Interviewer: What is the target?

Designer: It is MoaC, a probable cyclic pyranopterin monophosphate synthase from Pyrobaculum aerophilum. The site spans helices, strands and loops, and is rich in lysines, with some acidic and hydrophobic side chains among them.

Interviewer: The target sequence is: MIVDISKKPDVFRYARASANADVKKCNTAVAAKAATVASRYLPFLHPLPLSATAWCKDGKFYVEGIAHWQTGVEMDVLFGVLVGLLGSGAVKIENLRVEIKQKQTTPPIIENVNTSEAPITREGDLVASAYGRMKVVNLDIVKNPVEKGHPIYAAQTAAALNAKRLCELLGGPCPSVQHFKIEIITSDSVEVRTFIKARDITPAPEALFSAGVALLTIWDMIKKYEKDENGQYPYTYISELHLD

The starting binder, a nanobody, is: EVQLVESGGGLVQPGGSLTLSCAASGFTFSSYWLAWYRQAPGKKRELVAGISSGGDTLYMDSVKGRFTISRDNAKNSVYLQMNSLRAEDTAVYYCAAEYGDSYIDYWGQGTLVTVSS

Structure prediction before any mutation:
């Protein structure tokens, strides 16, 4: 279910997300663009008119966003970081998290930074597997239906759909998916493993993307239970996301 | 003025039962997600149970099968039936209300539940 927000007022919504990754060139243009269309990929996310900026500094990739709207923008900027790093050629992503989210009565200032692009390289095996782990406060909630639906079943469906859709965001040649498998386990965290076979080009970016989308779908469905009293996420983040 | 007023807390023996009540005013109760949270001394406030505007229930594993959340929209009230109480259920219990996939909009003042032999 996409939750009813019809009675919420418009306010300025700000968020900044980041992740650690070792990339040679940052694709900040892809990241900023992806954040603006995140609701087309994360199935329960409300659409909103986002302005987004991305940058890299000292081994970290950042996306920040602002909207004058009814809903927060933290899931949109998290999605921007994920896609931006995949568009930068990342094979290992750590600590994908919300650094801060805020409501404001005045517009926040977003830095004017130059965008950069990097071509994605499609060299590699035609079979790929990825692993992801997300720290959460409320593992019990992940295992049970919530107002939006069942987090695990929704994540499996969102991941399968999105395994075929990364090219919409990155461009270039697309793998022809021949097989997709996903496993989600709740241990002391939420763990995901994806497996993809493709015909002519490596699906390695798609294995990472589908794993990341699964975790972000779960996060979006449980996010009201994960926030602290200040509306922040001090204990909820994707600790690791990498190719096997 | 929005108010959430908890009642029904007290001292109870292990294995006993209590019913908590929360009376609400100052907002459109039927549109809100309602919940019970609890906070033990020195611990973080944690979700116990929730109930959507449509009546769908959610329970934390530690209370599942022992606690029942319910709502009465005609009385603007939410209830927590607590059965088979244990020492670890000792806490201040808070009524909470939320709208629109945000964080808690309104908190009650809390009611103390003590489970001791």
């Amino acid at each position: 279910m996409i939750v009813d927000i019809s009675k919420k007022p418009d306010v300025f919504r700000y968020a900044r997300a980041s992740a650690n990754a070792d990339v040679k060139k940052c694709n900040t243009a892809v990241a900023a663009k992806a954040a603006t269309v995140a609701s087309r990929y994360l199935p329960f996310l409300h659409p909103l008119p986002l302005s987004a900026t991305a940058w890299c500094k000292d081994g970290k990739f950042y996306v920040e966003g602002i909207a004058h709207w009814q809903t927060g923008v933290e899931m949109d900027v998290l999605f921007g970081v994920l896609v931006g790093l995949l568009g930068s050629g990342a094979v290992k992503i750590e600590n994908l998290r919300v650094e801060i989210k805020q409501k404001q009565t005045t517009p926040p200032i977003i830095e004017n930074v130059n965008t950069s692009e990097a071509p994605i390289t499609r060299e590699g095996d035609l079979v790929a597997s990825a692993y992801g782990r997300m720290k959460v406060v409320n593992l019990d909630i992940v295992k049970n239906p919530v107002e939006k639906g069942h987090p695990i079943y929704a994540a499996q469906t969102a991941a399968a759909l999105n395994a075929k859709r990364l090219c919409e965001l990155l461009g270039g040649p697309c793998p022809s998916v021949q097989h997709f498998k996903i496993e989600i386990i709740t241990s002391d965290s939420v763990e995901v493993r994806t497996f993809i076979k493709a015909r002519d080009i490596t699906p390695a970016p798609e294995a990472l993307f589908s794993a990341g989308v699964a975790l972000l779908t779960i996060w979006d469905m449980i996010k009201k239970y994960e926030k602290d009293e200040n509306g922040q996420y001090p204990y909820t983040y994707i600790s690791e996301l990498h190719l096997d | 003025e929005v108010q959430l007023v908890e009642s029904g807390g007290g001292l109870v023996q292990p294995g006993g039962s209590l019913t908590l009540s929360c009376a609400a005013s100052g907002f459109t109760f039927s549109s809100y997600w309602l919940a019970w949270y609890r906070q033990a001394p020195g611990k973080k406030r944690e979700l116990v149970a929730g109930i959507s505007s449509g009546g769908d229930t959610l329970y934390m594993d530690s209370v599942k099968g022992r606690f029942t959340i319910s709502r009465d929209n005609a009385k603007n009230s939410v209830y927590l039936q607590m059965n088979s109480l244990r020492a670890e259920d000792t806490a201040v219990y808070y009524c909470a209300a939320e709208y629109g996939d945000s964080y808690i909009d309104y908190w009650g003042q809390g009611t103390l539940v003590t489970v001791s032999s």

How are designs compared?

Designer: Each trial makes swaps in the reference, the best design so far. Structures and binding outcomes alike are computer predictions, not measurements. Numbering runs sequentially along each chain, with no antibody scheme.

Interviewer: Is L58Y deleterious to binding?

Designer: Yes, it is predicted to be deleterious, so the reference stays. Leu58, in CDR2, rests against the target's Ile141 and Tyr225. Tyrosine may be too bulky for that hydrophobic patch, but the variant has no reliable pose to confirm this.

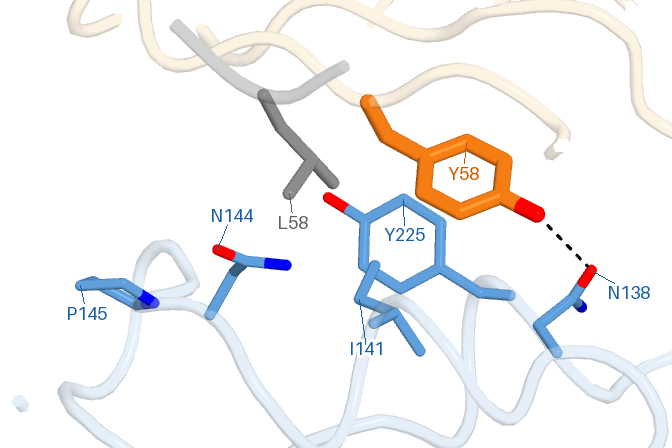
L58Y, with the old side chain gray, the new one orange, and target residues including Ile141 and Tyr225 blue. In every panel, a dashed line is a polar contact in that particular model; only those that persist from model to model count as bonds in the text.

Interviewer: Does Y99W compromise binding relative to the reference?

Designer: Yes, it severely compromises predicted binding and is dropped. Tyr99, in CDR3, lies against the target's Lys7 and Lys8. The larger indole may fit poorly there, though the variant's placement is uncertain.

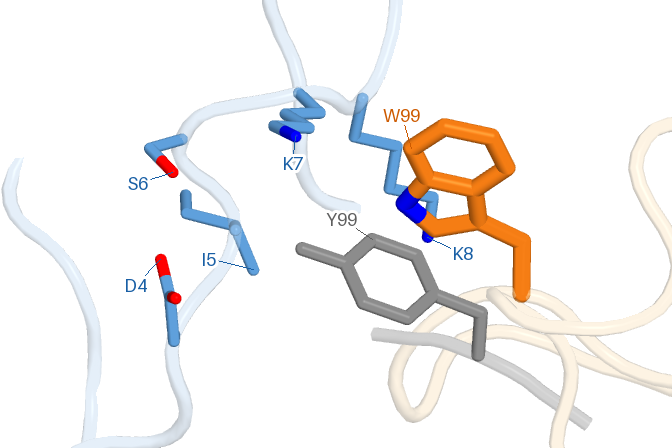
Y99W beside the target's stretch from Asp4 to Lys8.

Interviewer: Say whether S102E hurts or helps.

Designer: It hurts in the model, so serine stays. Ser102, in CDR3, only grazes the target's Lys8, Lys224 and Lys227. No dependable pose explains the loss, but adding an acid near lysines is apparently not enough.

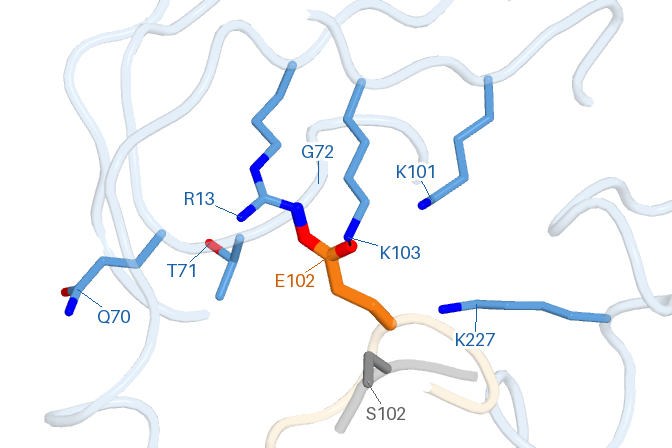
S102E with target residues including Arg13, Lys101 and Lys227.

Interviewer: Is binding enhanced by L58I+D61K?

Designer: No, predicted binding is diminished, and neither swap is kept. Isoleucine reshapes the side chain facing the target's Ile141 and Tyr225. Replacing framework Asp61 removes a like charge beside target Asp140, but also the acid that pairs with target Lys143. Without a trustworthy pose, the cause is unresolved.

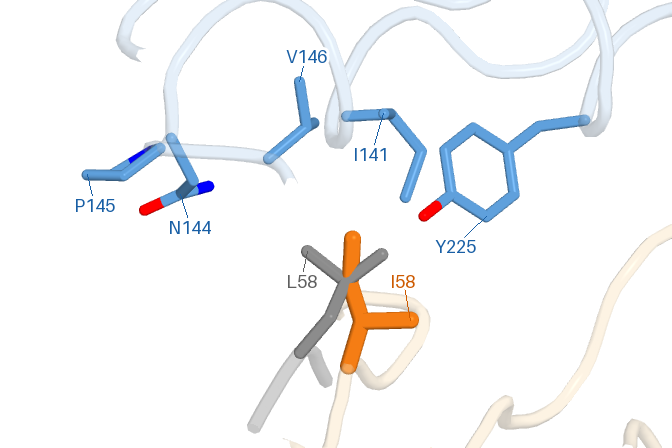
L58I with target residues including Ile141 and Tyr225.

Interviewer: Is S31D+D56S+L58V deleterious?

Designer: No, it is computed to be slightly advantageous and becomes the reference. In CDR1, Asp31 turns a hydrogen bond with target Lys7 into a salt bridge. The smaller Val58 still meets the target's Ile141 and Tyr225, although binder Met60 loses contact with Ile141. Position 56 makes no lasting contact either way. The salt bridge plausibly contributes, but no swap is isolated.

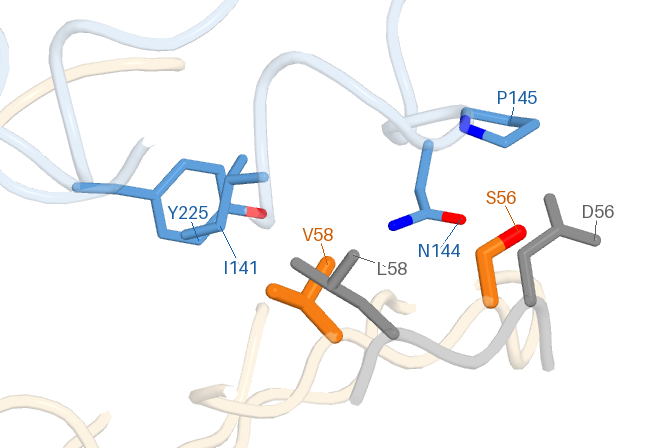
L58V and D56S with target Ile141, Asn144, Pro145 and Tyr225.

Interviewer: Does D31S+S56Y compromise binding?

Designer: No, it roughly matches the reference in the prediction and is not adopted. Ser31 returns to a hydrogen bond with target Lys7. Tyr56 lies along the target's Pro145, Val146 and Glu147, hydrogen bonding to the Pro145 backbone. The new contacts may offset the lost salt bridge, or both may matter little.

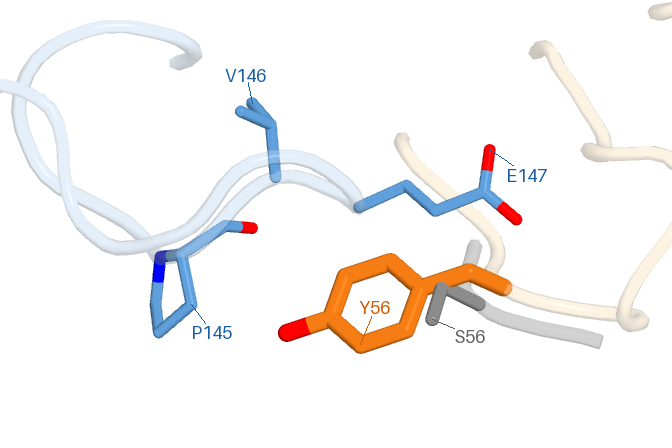
S56Y beside target Pro145, Val146 and Glu147.

Interviewer: Does D31Y+W33D+G50Y+D61K+S102D hurt or help?

Designer: It helps predicted binding greatly, and all these swaps enter the reference. Binder Trp33 had covered the target's Lys224 and Tyr225. Now Tyr50 covers them, where glycine made no steady contact, and Asp33 forms a salt bridge with Lys224, despite sitting near target Glu147. Binder Glu98 loses its own bridge to that lysine.

Where serine hardly reached the target, Asp102 pairs with its Lys8 and Arg13 and makes backbone hydrogen bonds to its Lys101 and Lys227. Since glutamate fared worse here, the shorter acid may fit better, though its neighbours differ too. Lys61 removes the like charge beside target Asp140, and Tyr31 touches target Lys7 without a salt bridge. The credit belongs to the set.

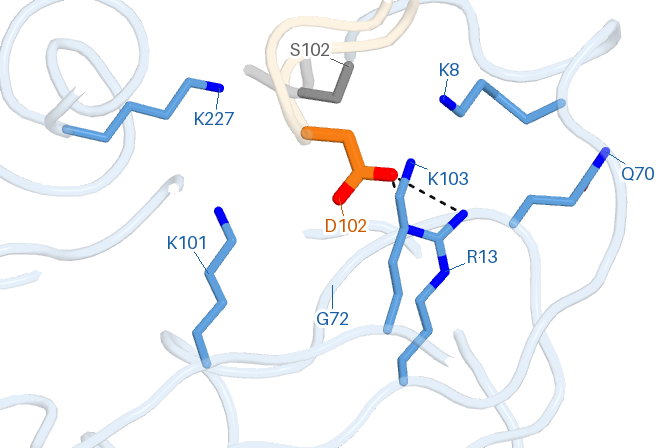
S102D with target residues including Lys8, Arg13, Lys101 and Lys227.

Interviewer: Is binding enhanced by Y31S+G100N?

Designer: No, modelled binding is sharply diminished, so the reference holds. Ser31 nearly loses touch with target Lys7. Asn100 presses against the target's Val3, Asp4 and Ile5, which glycine only brushed, and hydrogen bonds to the Asp4 backbone. Meanwhile binder Tyr99 loses target Ile5, and binder Asp101 sits near the like charge of target Asp220. CDR3 may need glycine's flexibility to seat properly.

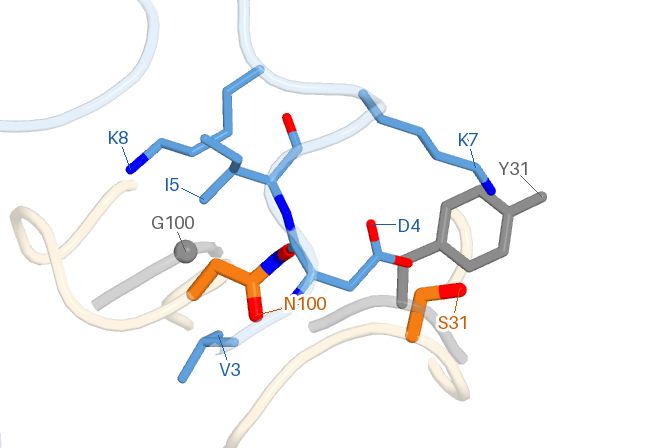
G100N and Y31S with target Val3, Asp4, Ile5, Lys7 and Lys8.

Interviewer: Is Y31S+S56Y+D101E deleterious?

Designer: No, it is predicted to be about neutral, and the reference is unchanged. Glu101 keeps aspartate's salt bridge to target Lys148 and adds one to Lys223, but approaches target Asp220. Ser31 hydrogen bonds to target Lys7, and Tyr56 meets the target's Val146 and Glu147, while binder Asp102 loses some contact. Ser31 being tolerated here points to G100N as the likelier cause of the previous loss.

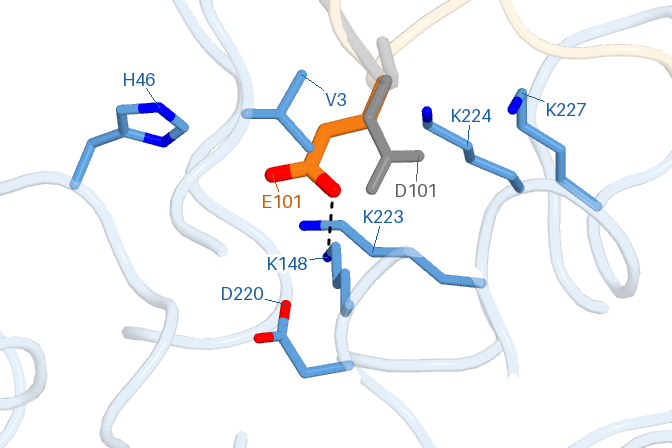
D101E with target residues including Lys148, Asp220 and Lys223.

Interviewer: Does S52K+S56Y+V58K compromise binding?

Designer: Yes, heavily in the prediction, and the set is discarded. In the reference, Ser52 hydrogen bonds to target Glu147, Ser56 skims it, and Val58 meets the target's Ile141 and Tyr225. A charged lysine may be costly on that hydrophobic patch, but there is no credible pose to check.

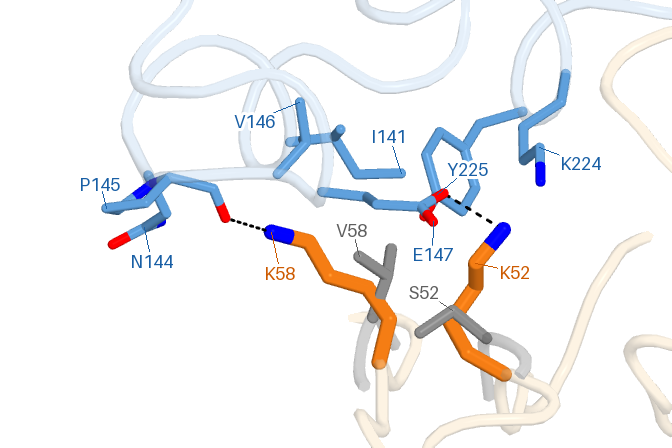
V58K and S52K with target residues including Ile141, Glu147 and Tyr225.

Interviewer: Say whether D33Q+Y50A+D101Y+Y103E hurts or helps.

Designer: It hurts computed binding badly, and nothing carries forward. It removes the acids pairing with target Lys224 and Lys148, the ring against target Tyr225, and the ring lying across the target's Lys101 to Lys103, Asn230 and Gly231. The variant cannot be placed with confidence, and any of those losses could matter.

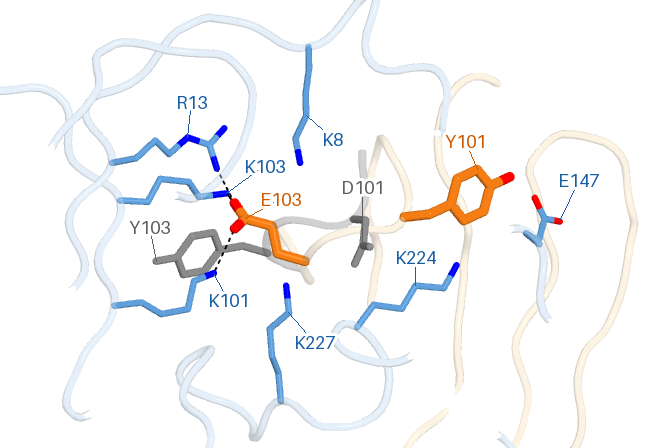
Y103E and D101Y with target residues including Lys101, Lys103 and Lys224.

Interviewer: Is binding enhanced by Y31S+S56N+T57I+D101E+I104M?

Designer: Yes, predicted binding is enhanced, making this the reference. Glu101 again bridges the target's Lys148 and Lys223, now with a backbone hydrogen bond to its Lys227. Asn56 reaches further than serine, touching target Val146 and hydrogen bonding to the backbone of target Glu147. Ser31 and Met104 make only glancing contact, and Ile57 nothing steady. Y31S and D101E also appeared in a neutral set, so the difference seems to involve positions 56, 57 or 104.

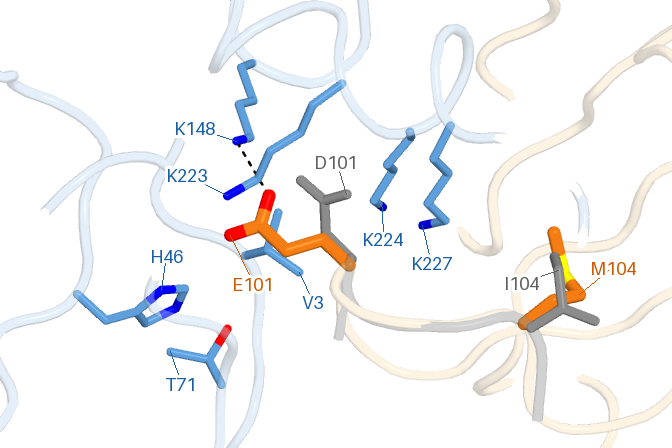
D101E and I104M with target residues including Lys148, Lys223 and Lys227.

Interviewer: Is S52N+S53E+Y103F+M104I deleterious?

Designer: No, it is slightly advantageous in the model and becomes the reference. Asn52 hydrogen bonds to target Glu147, which serine was by now scarcely touching, though Glu53 puts a like charge nearby. Phe103 covers the same surface as tyrosine without its hydrogen bonds to the target backbone, suggesting the ring matters more than the hydroxyl. Ile104, like methionine, just brushes target Lys227. These mixed changes do not clearly explain the gain.

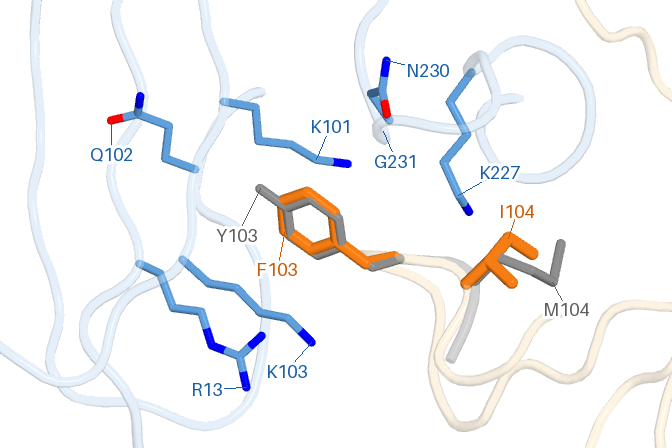
Y103F and M104I with target residues including Gln102, Lys227 and Asn230.

Interviewer: Does N52H+E53D+G54S compromise binding?

Designer: Probably, according to the prediction, so the reference stands. His52 keeps the hydrogen bond to target Glu147 and adds one to Tyr225, while Asp53 and Ser54 make no stable contact. However, binder Tyr50 loses target Lys224, and binder Asn56 loses Glu147. The histidine ring may be displacing its neighbours.

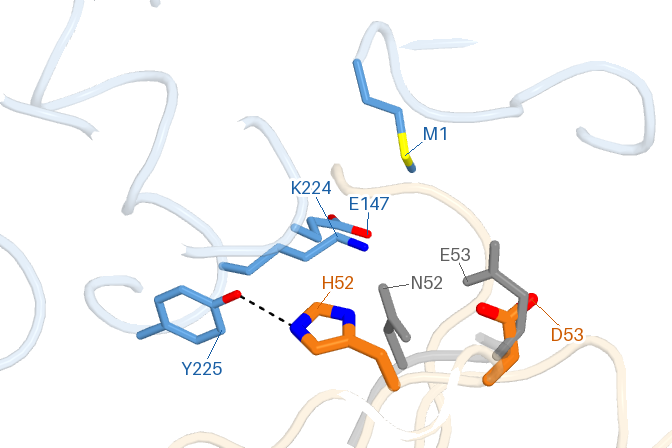
N52H and E53D with target Met1, Glu147, Lys224 and Tyr225.

Interviewer: Which design comes out best overall?

Designer: The one completed by S52N+S53E+Y103F+M104I. It is predicted to bind far better than the start, with a confidently modelled interface. Its net swaps are W33D+G50Y+S52N+S53E+D56N+T57I+L58V+D61K+D101E+S102D+Y103F.

Its sequence is: EVQLVESGGGLVQPGGSLTLSCAASGFTFSSYDLAWYRQAPGKKRELVAYINEGGNIVYMKSVKGRFTISRDNAKNSVYLQMNSLRAEDTAVYYCAAEYGEDFIDYWGQGTLVTVSS

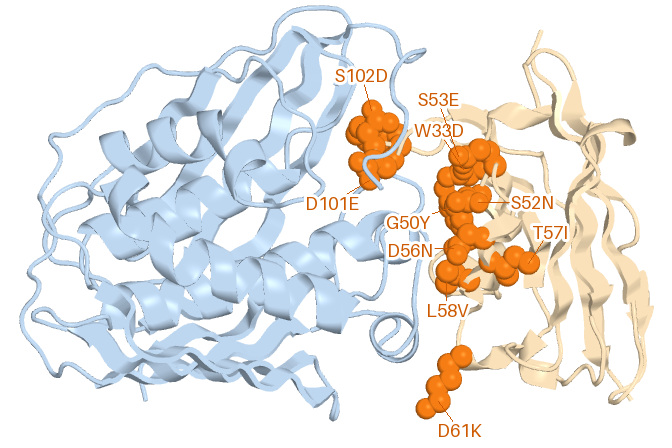
The whole final complex, with the target pale blue, the binder pale orange, and side chains that differ from the start as orange spheres.

Interviewer: What does this target want from a binder?

Designer: The predictions favor well-placed acids facing its basic residues: Asp33 for target Lys224, Glu101 or aspartate for target Lys148, and Asp102 for target Lys8 and Arg13. They also favor aromatic rings: Tyr50 on the target's Lys224 and Tyr225, Tyr99 along its N-terminal loop, and phenylalanine or tyrosine at 103 against the strand around its Gln102.

Around these, they favor a compact hydrophobic residue at 58, asparagines at 52 and 56 beside target Glu147, and lysine at 61 beside target Asp140. Most of these preferences come from combined swaps, so individual contributions are inferred.

They argue against tyrosine at 58, tryptophan at 99, glutamate at 102, and stripping out the central acids and rings together. More tentatively, they favor keeping Gly100 and avoiding lysines at 52 and 58.